Student: The target is the arsenic resistance operon repressor ArsR, from the Terrabacteria group: MSIQTDVDISGTAAGLKALGDPVRLRLLQELAGRPGGESCVCDLLELFDLSQPTISHHLKVLRGAGLVVSERRGTWMYYRVVTDAVRQLSDALRAMAVVSGSVEECR

The starting design is an 80-residue minibinder: MKEYEVTFFDKNDNEYKVLLGRDLDEDLEEVEELLEKIGKKNVKVFYMTDYGSDDEDDELDEKDEKYANELYEKIKELLQ

Modelled complex:
């Protein structure tokens, strides 16, 4: 495994910023735990003590960061996690958790 | 100053949209006018979303959230 030195800083920062909110993190977690990684907005509303406009705002932020996609099916909006995008964030953070085997000498 | 798009669907799944966010009384007047055209009993469901692109929309201001919630609840009352 080669050392990864080219983390996409801008994209990683945008994704982490979108997830730096407890509601958005819980929304992503809930989507990821469902079959196909997707859910109707109506089902998501039942899990949060928040209004429909508030939940829709958070989902829009996640979509803008590329972490979810949306699709209208009839009159219902569905949201689905973009697993590759989440995996890229995970990989970026993991790359920063790997410490080189050498200890630099301080003078 | 945040704007909201409210979308109504009737029982035949026809879509009706209105752009709101000026002040509560004006917004509700505009909604009432639209509901008169649709027929309140014909409304199947409605949604309220932030207006604009999916560009970075960092924070939901506490003031904006309160307004959106109040507007949303008032629209629900109109449909009863």
């Amino acid at each position: 495994m080669s050392i990864q030195t080219d983390v996409d800083i801008s994209g990683t920062a945008a994704g982490l910023k979108a997830l730096g909110d407890p509601v958005r993190l819980r929304l992503l977690q809930e989507l990821a735990g469902r079959p196909g990684g997707e859910s109707c907005v109506c089902d998501l509303l039942e899990l949060f003590d928040l209004s429909q406009p508030t939940i829709s705002h958070h989902l829009k932020v996640l979509r803008g960061a590329g972490l979810v996609v949306s699709e209208r099916r009839g009159t219902w909006m569905y949201y689905r996690v973009v697993t590759d995008a989440v995996r890229q964030l995970s990989d970026a953070l993991r790359a920063m958790a790997v410490v080189s085997g050498s200890v630099e000498e301080c003078r | 100053m945040k704007e909201y798009e409210v979308t109504f669907f009737d029982k035949n799944d026809n879509e009706y949209k209105v752009l709101l966010g000026r002040d509560l009384d004006e917004d509700l007047e505009e909604v009432e006018e639209l509901l008169e055209k649709i027929g309140k009993k014909n409304v199947k469901v409605f949604y309220m979303t932030d207006y604009g692109s999916d560009d970075e929309d960092d924070e939901l201001d506490e003031k904006d959230e309160k307004y959106a919630n109040e507007l949303y609840e008032k629209i629900k009352e109109l449909l009863q």

Where do they meet?

Tutor: The binder's third strand, the following loop and its second helix lie against the target's helical stretch around P53, H57 and K60. The loop also reaches target K17, and the binder's strands meet target R72 and T75. Every structure and outcome here is computed, and none is measured.

Student: Binder D13 touches target T75, while binder D50 hydrogen-bonds to target H57 and rests against K60. How would you characterise the impact of D13E+D50E on the bound state?

Tutor: It is predicted to be stabilised, making this the best design so far. Both residues keep their partners, and E50 adds a salt bridge to target K60. Glutamate's longer reach may help, though neither mutation can be credited separately.

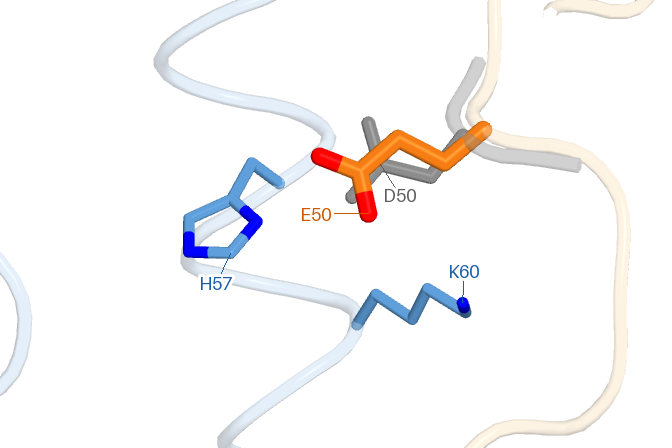
D50E beside target H57 and K60, with the old side chain gray, the new one orange and target residues blue. Dashes in these pictures mark polar contacts in a single prediction; some don't hold up in repeat predictions, and the text doesn't count them.

Student: Binder loop residue D55 only grazes target G64. If we introduced D55Y, should we expect the binder to improve?

Tutor: No, expect no meaningful change, so we keep D55. The tyrosine finds no lasting partner, suggesting this position contributes little.

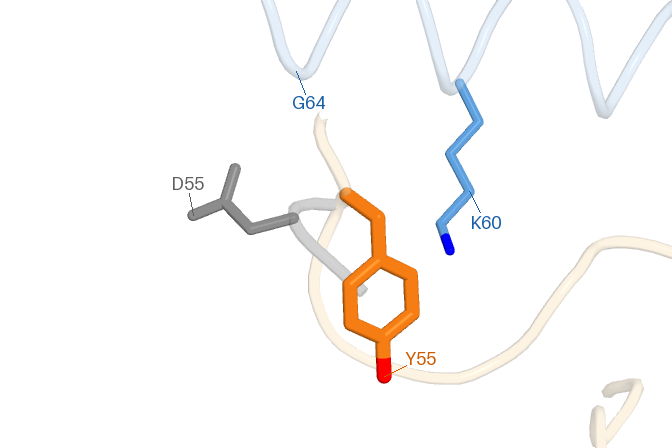
D55Y near target K60 and G64.

Student: Binder D54 forms a salt bridge with target R63 and touches G64. Say we engineered D54Y into the binder. Gain, loss, or no real change?

Tutor: No real change is predicted, and D54 stays. The ring lies against target V61 and G64, perhaps compensating for the lost salt bridge. Elsewhere, binder D57 pairs with target K17, while binder S53 loses its backbone hydrogen bond.

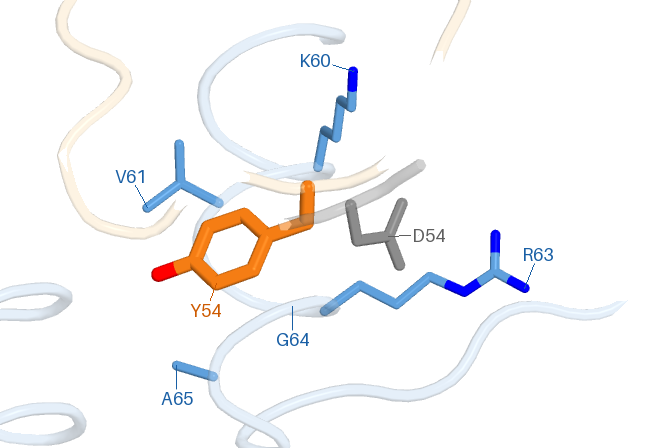
D54Y among target K60, V61, R63 and G64.

Student: That bond joins S53, in the binder's loop, to target K60. How does S53E change affinity?

Tutor: It probably raises it in the model, and this becomes the best design so far. E53 makes the same backbone bond, but binder D54 gains a salt bridge to target K60 and binder E56 meets target A14. The benefit may come indirectly, through how the loop settles.

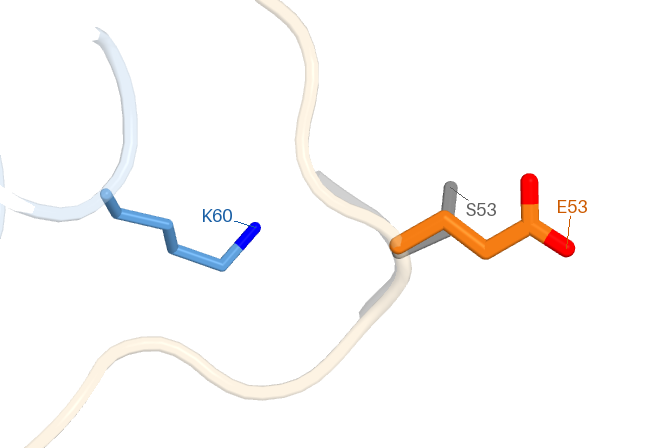
S53E beside target K60.

Student: Binder D57 lies against target K17 and forms a salt bridge with it. Does D57W compromise binding relative to the best design so far?

Tutor: Yes, it is predicted to, so D57 stays. Tryptophan spreads over target A14, K17, A18 and V61, but the salt bridge goes, and binder D54 and E56 lose contacts. The added surface apparently cannot repay the lost charge pair and disturbed neighbours.

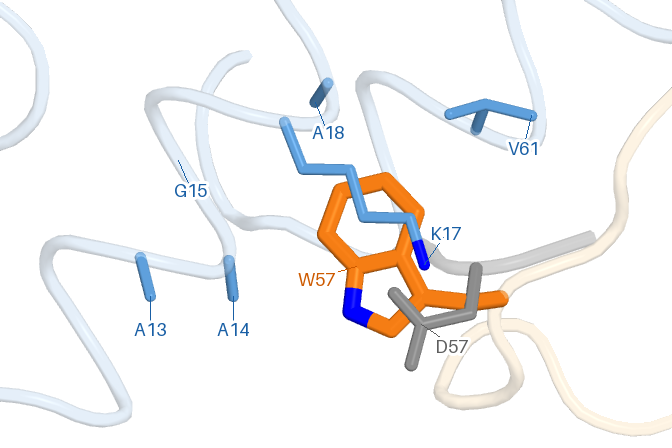
D57W among target A14, K17, A18 and V61.

Student: Y72, in the binder's second helix, rests on target Q52 and P53. What does Y72M do to the bound state?

Tutor: The prediction has it destabilised, and we keep Y72. Methionine touches the same residues, but a flat aromatic ring often stacks well against proline, and a flexible chain may be a poorer substitute.

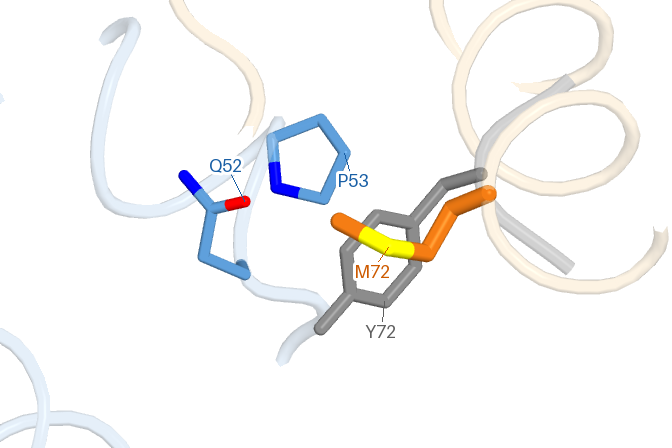
Y72M beside target Q52 and P53.

Student: E50, on the binder's third strand, hydrogen-bonds to target H57 and touches K60. Should we expect an improvement from E50T?

Tutor: No, expect a decline, so E50 remains. Threonine keeps the H57 bond but no longer touches K60, and binder D54 and E56 lose contacts too. A longer, acidic side chain seems better suited to spanning the histidine and lysine.

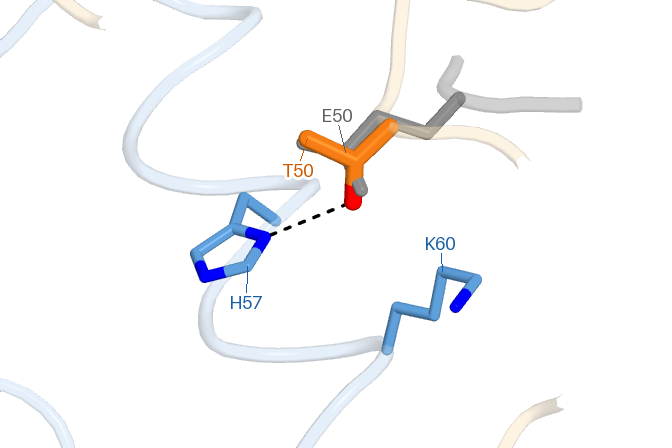
E50T beside target H57 and K60.

Student: Binder loop residue E56 touches target A14 and A65. With E56N, is it gain, loss, or no real change?

Tutor: A predicted loss, and the mutant is dropped. Asparagine makes no lasting contact, and binder G52 loses its backbone bond to target K60. The shorter side chain probably cannot reach the alanines to steady the loop.

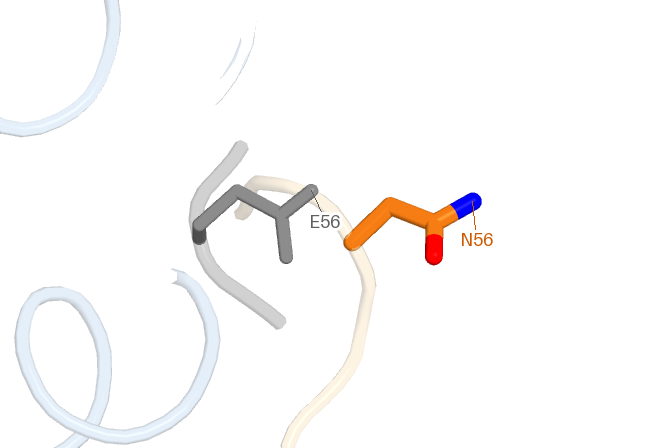
E56N, with the old binder laid onto the new pose and no target residue close enough to draw.

Student: A68, in the binder's second helix, just brushes target P53. How does A68G change affinity?

Tutor: It probably leaves the computed affinity unchanged, so A68 stays. Glycine also just brushes P53, while binder L60 and N69 gain contact with target T54. The methyl group seems dispensable.

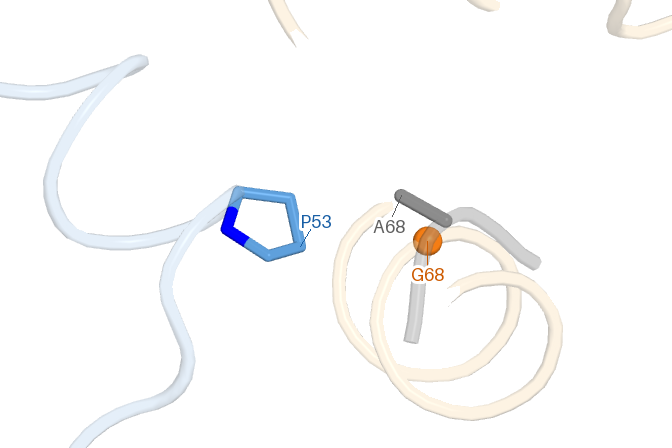
A68G near target P53.

Student: L60, in the binder's loop, sits against target H57. Does L60Q compromise binding?

Tutor: Yes, according to the prediction, and we retain leucine. Glutamine still touches H57, but binder D58 no longer does. A nonpolar side chain may cover the histidine ring better, since burying an unpaired amide is costly.

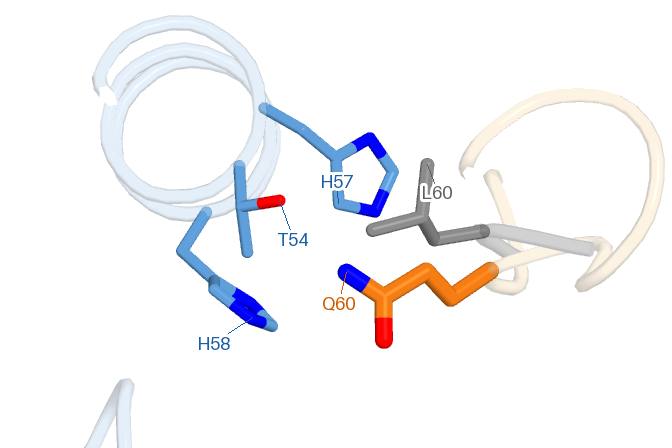
L60Q near target T54, H57 and H58.

Student: Back to binder A68 and its light touch on target P53. How would you characterise the impact of A68R?

Tutor: The modelled bound state is greatly destabilised, so alanine stays. Arginine contacts target P53 and hydrogen-bonds to T54, but binder E65 loses its own bond to T54, and binder G52 and D58 lose their holds on target K60 and H57. The bulky side chain probably crowds a close-fitting spot.

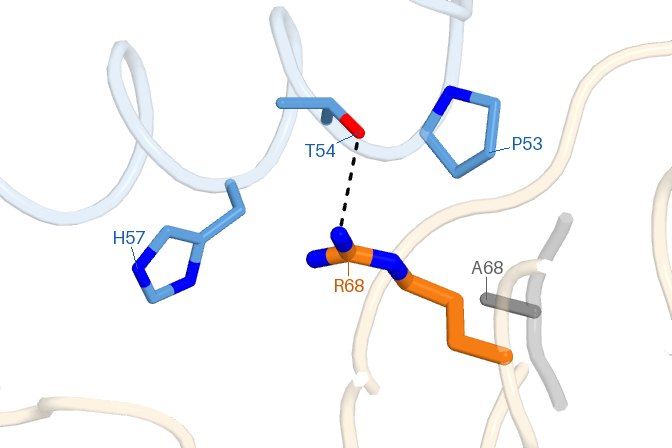
A68R beside target P53, T54 and H57.

Student: Binder D54 now forms salt bridges with target K60 and R63, and binder E56 touches target A14 and A65. If we introduced D54E+E56R, should we expect an improvement?

Tutor: No, expect a decline, and neither mutation is kept. E54 retains the R63 salt bridge but loses the one to K60, while R56 still touches both alanines. The lost pairing could matter, as could added positive charge near a basic surface, but the effects cannot be separated.

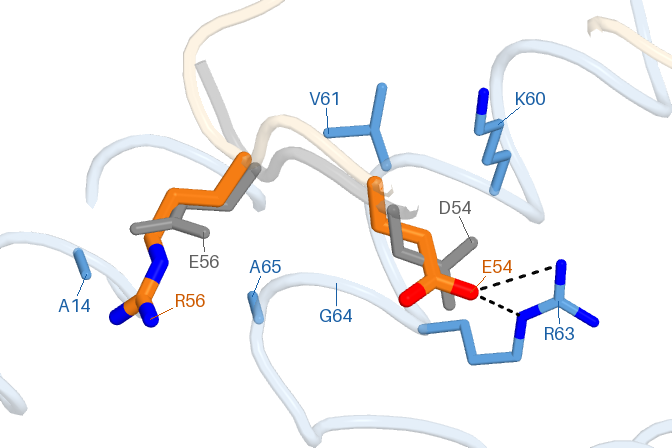
D54E+E56R near target A14, K60, R63 and A65.

Student: Say we engineered E56Y instead, replacing the glutamate against target A14 and A65. Gain, loss, or no real change?

Tutor: A predicted gain, and it becomes the best design so far. Tyrosine keeps both alanines and adds target K17. Its broad ring plausibly suits their methyl groups and the lysine's hydrocarbon stem, while leaving the binder's D57 free to pair with that lysine.

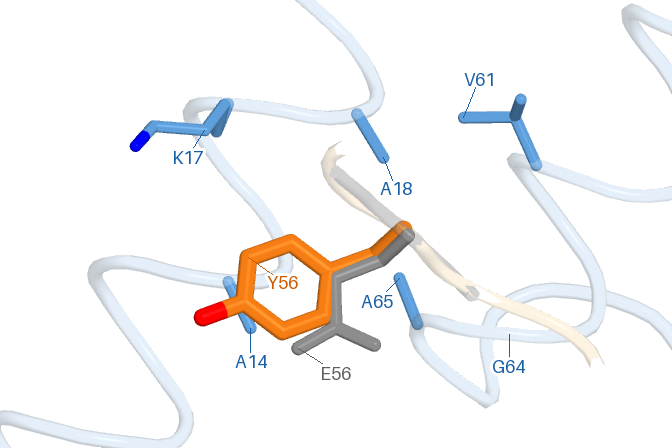
E56Y among target A14, K17 and A65.

Student: With binder Y56 against target A14, K17 and A65, how does Y56T change affinity?

Tutor: It probably lowers the predicted affinity a great deal, so tyrosine stays. Threonine reaches only A65, and binder D54 loses some contact with target R63. As with asparagine, a short side chain seems unable to span this patch.

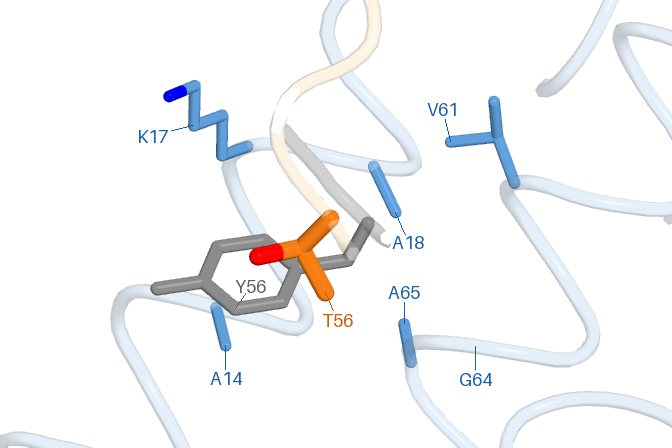
Y56T near target A14, K17 and A65.

Student: E13, on the binder's second strand, touches target T75, and binder A68 skims target P53. Does E13W+A68V compromise binding?

Tutor: Yes, severely in the model, and both are discarded. W13 still touches T75 and V68 presses more fully on P53, but binder F9 loses target R72 and binder E65 loses its bond to target T54. That bond also vanishes with A68R, hinting at crowding again, though tryptophan could be responsible for the decline too.

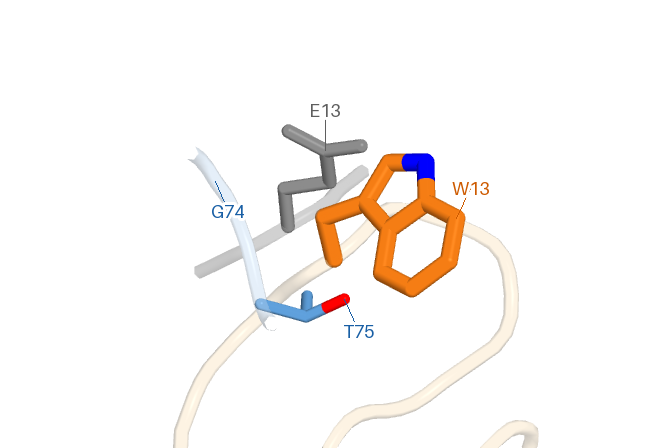
E13W beside target G74 and T75.

Student: Binder E13 meets target T75, and binder Y56 covers target A14, K17 and A65. What does E13D+Y56E do to the bound state?

Tutor: It is predicted to be destabilised, so E13 and Y56 remain. D13 keeps T75, whereas E56 keeps the alanines but loses K17. Undoing the favorable E56Y could account for this, leaving the effect at position 13 unresolved.

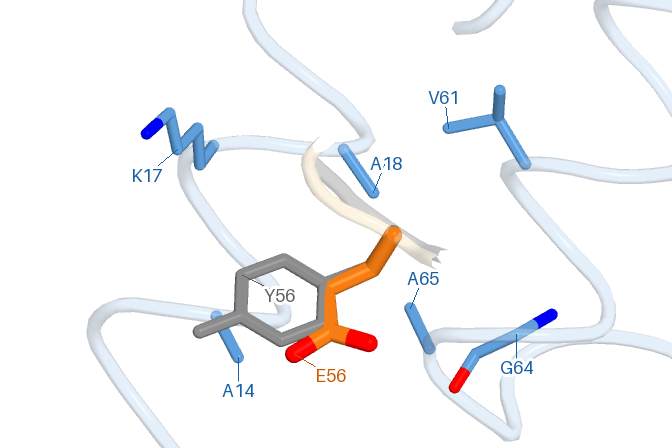
Y56E near target A14, K17 and A65.

Student: E15, on the binder's second strand, forms a salt bridge with target R72, and the binder's own Y72 rests on target Q52 and P53. Should we expect an improvement from E15R+Y72R?

Tutor: No, expect a steep decline, and neither is kept. The mutant cannot be placed reliably on the target, so its contacts are unknown. Arginine at 15 might repel the target's arginine, and losing the ring at 72 might weaken packing, but neither can be singled out.

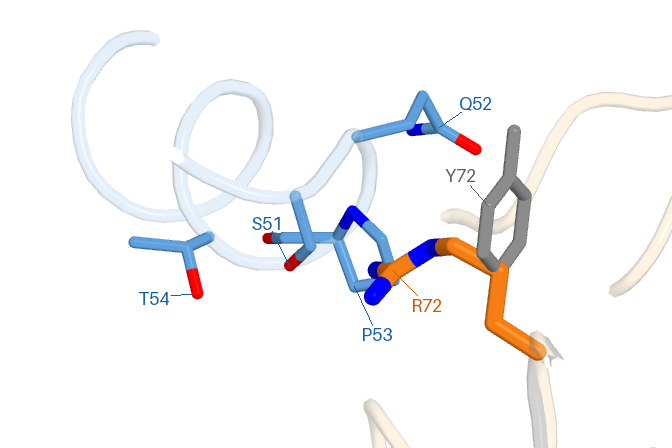
Y72R near target S51, Q52, P53 and T54, with the mutant laid onto the earlier design's pose.

Student: Which design comes out best overall?

Tutor: The one carrying D13E+D50E+S53E+E56Y. It is predicted to bind far better than the start, with a confidently modelled interface.

Its sequence is: MKEYEVTFFDKNENEYKVLLGRDLDEDLEEVEELLEKIGKKNVKVFYMTEYGEDDYDDELDEKDEKYANELYEKIKELLQ

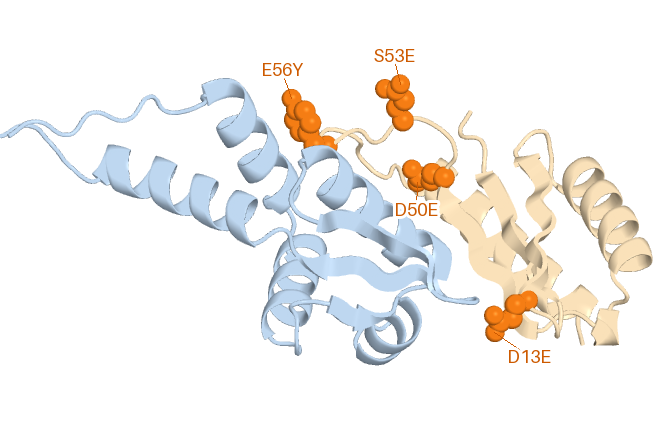
The whole final complex, with the target pale blue, the binder pale orange and side chains that differ from the start as orange spheres.

Student: What does this target want from a binder?

Tutor: The predictions favor acidic side chains around its basic residues: binder E50 across target H57 and K60, and binder D57 against target K17. Binder D54 pairs with target K60 and R63, although tyrosine there does about as well in an earlier design. Glutamate is preferred over serine at binder position 53, perhaps for positioning the loop.

They also favor well-placed nonpolar surface: binder Y56 over target A14, K17 and A65, binder L60 against target H57, and binder Y72 on target Q52 and P53. Binder position 68 does best small, as alanine or glycine, while 55 seems to matter little. Binder E15 to target R72, M48 to target Q52, E65 to target T54 and N69 to target S51 supply further polar links, though none is probed alone.

The predictions argue against short side chains at binder position 56, threonine at 50, tryptophan at 57, glutamine at 60, methionine at 72 and bulk at 68. Added arginines also warrant caution, since every mutant with one fares worse. New contacts tend to pay off in these models when the neighbouring ones survive.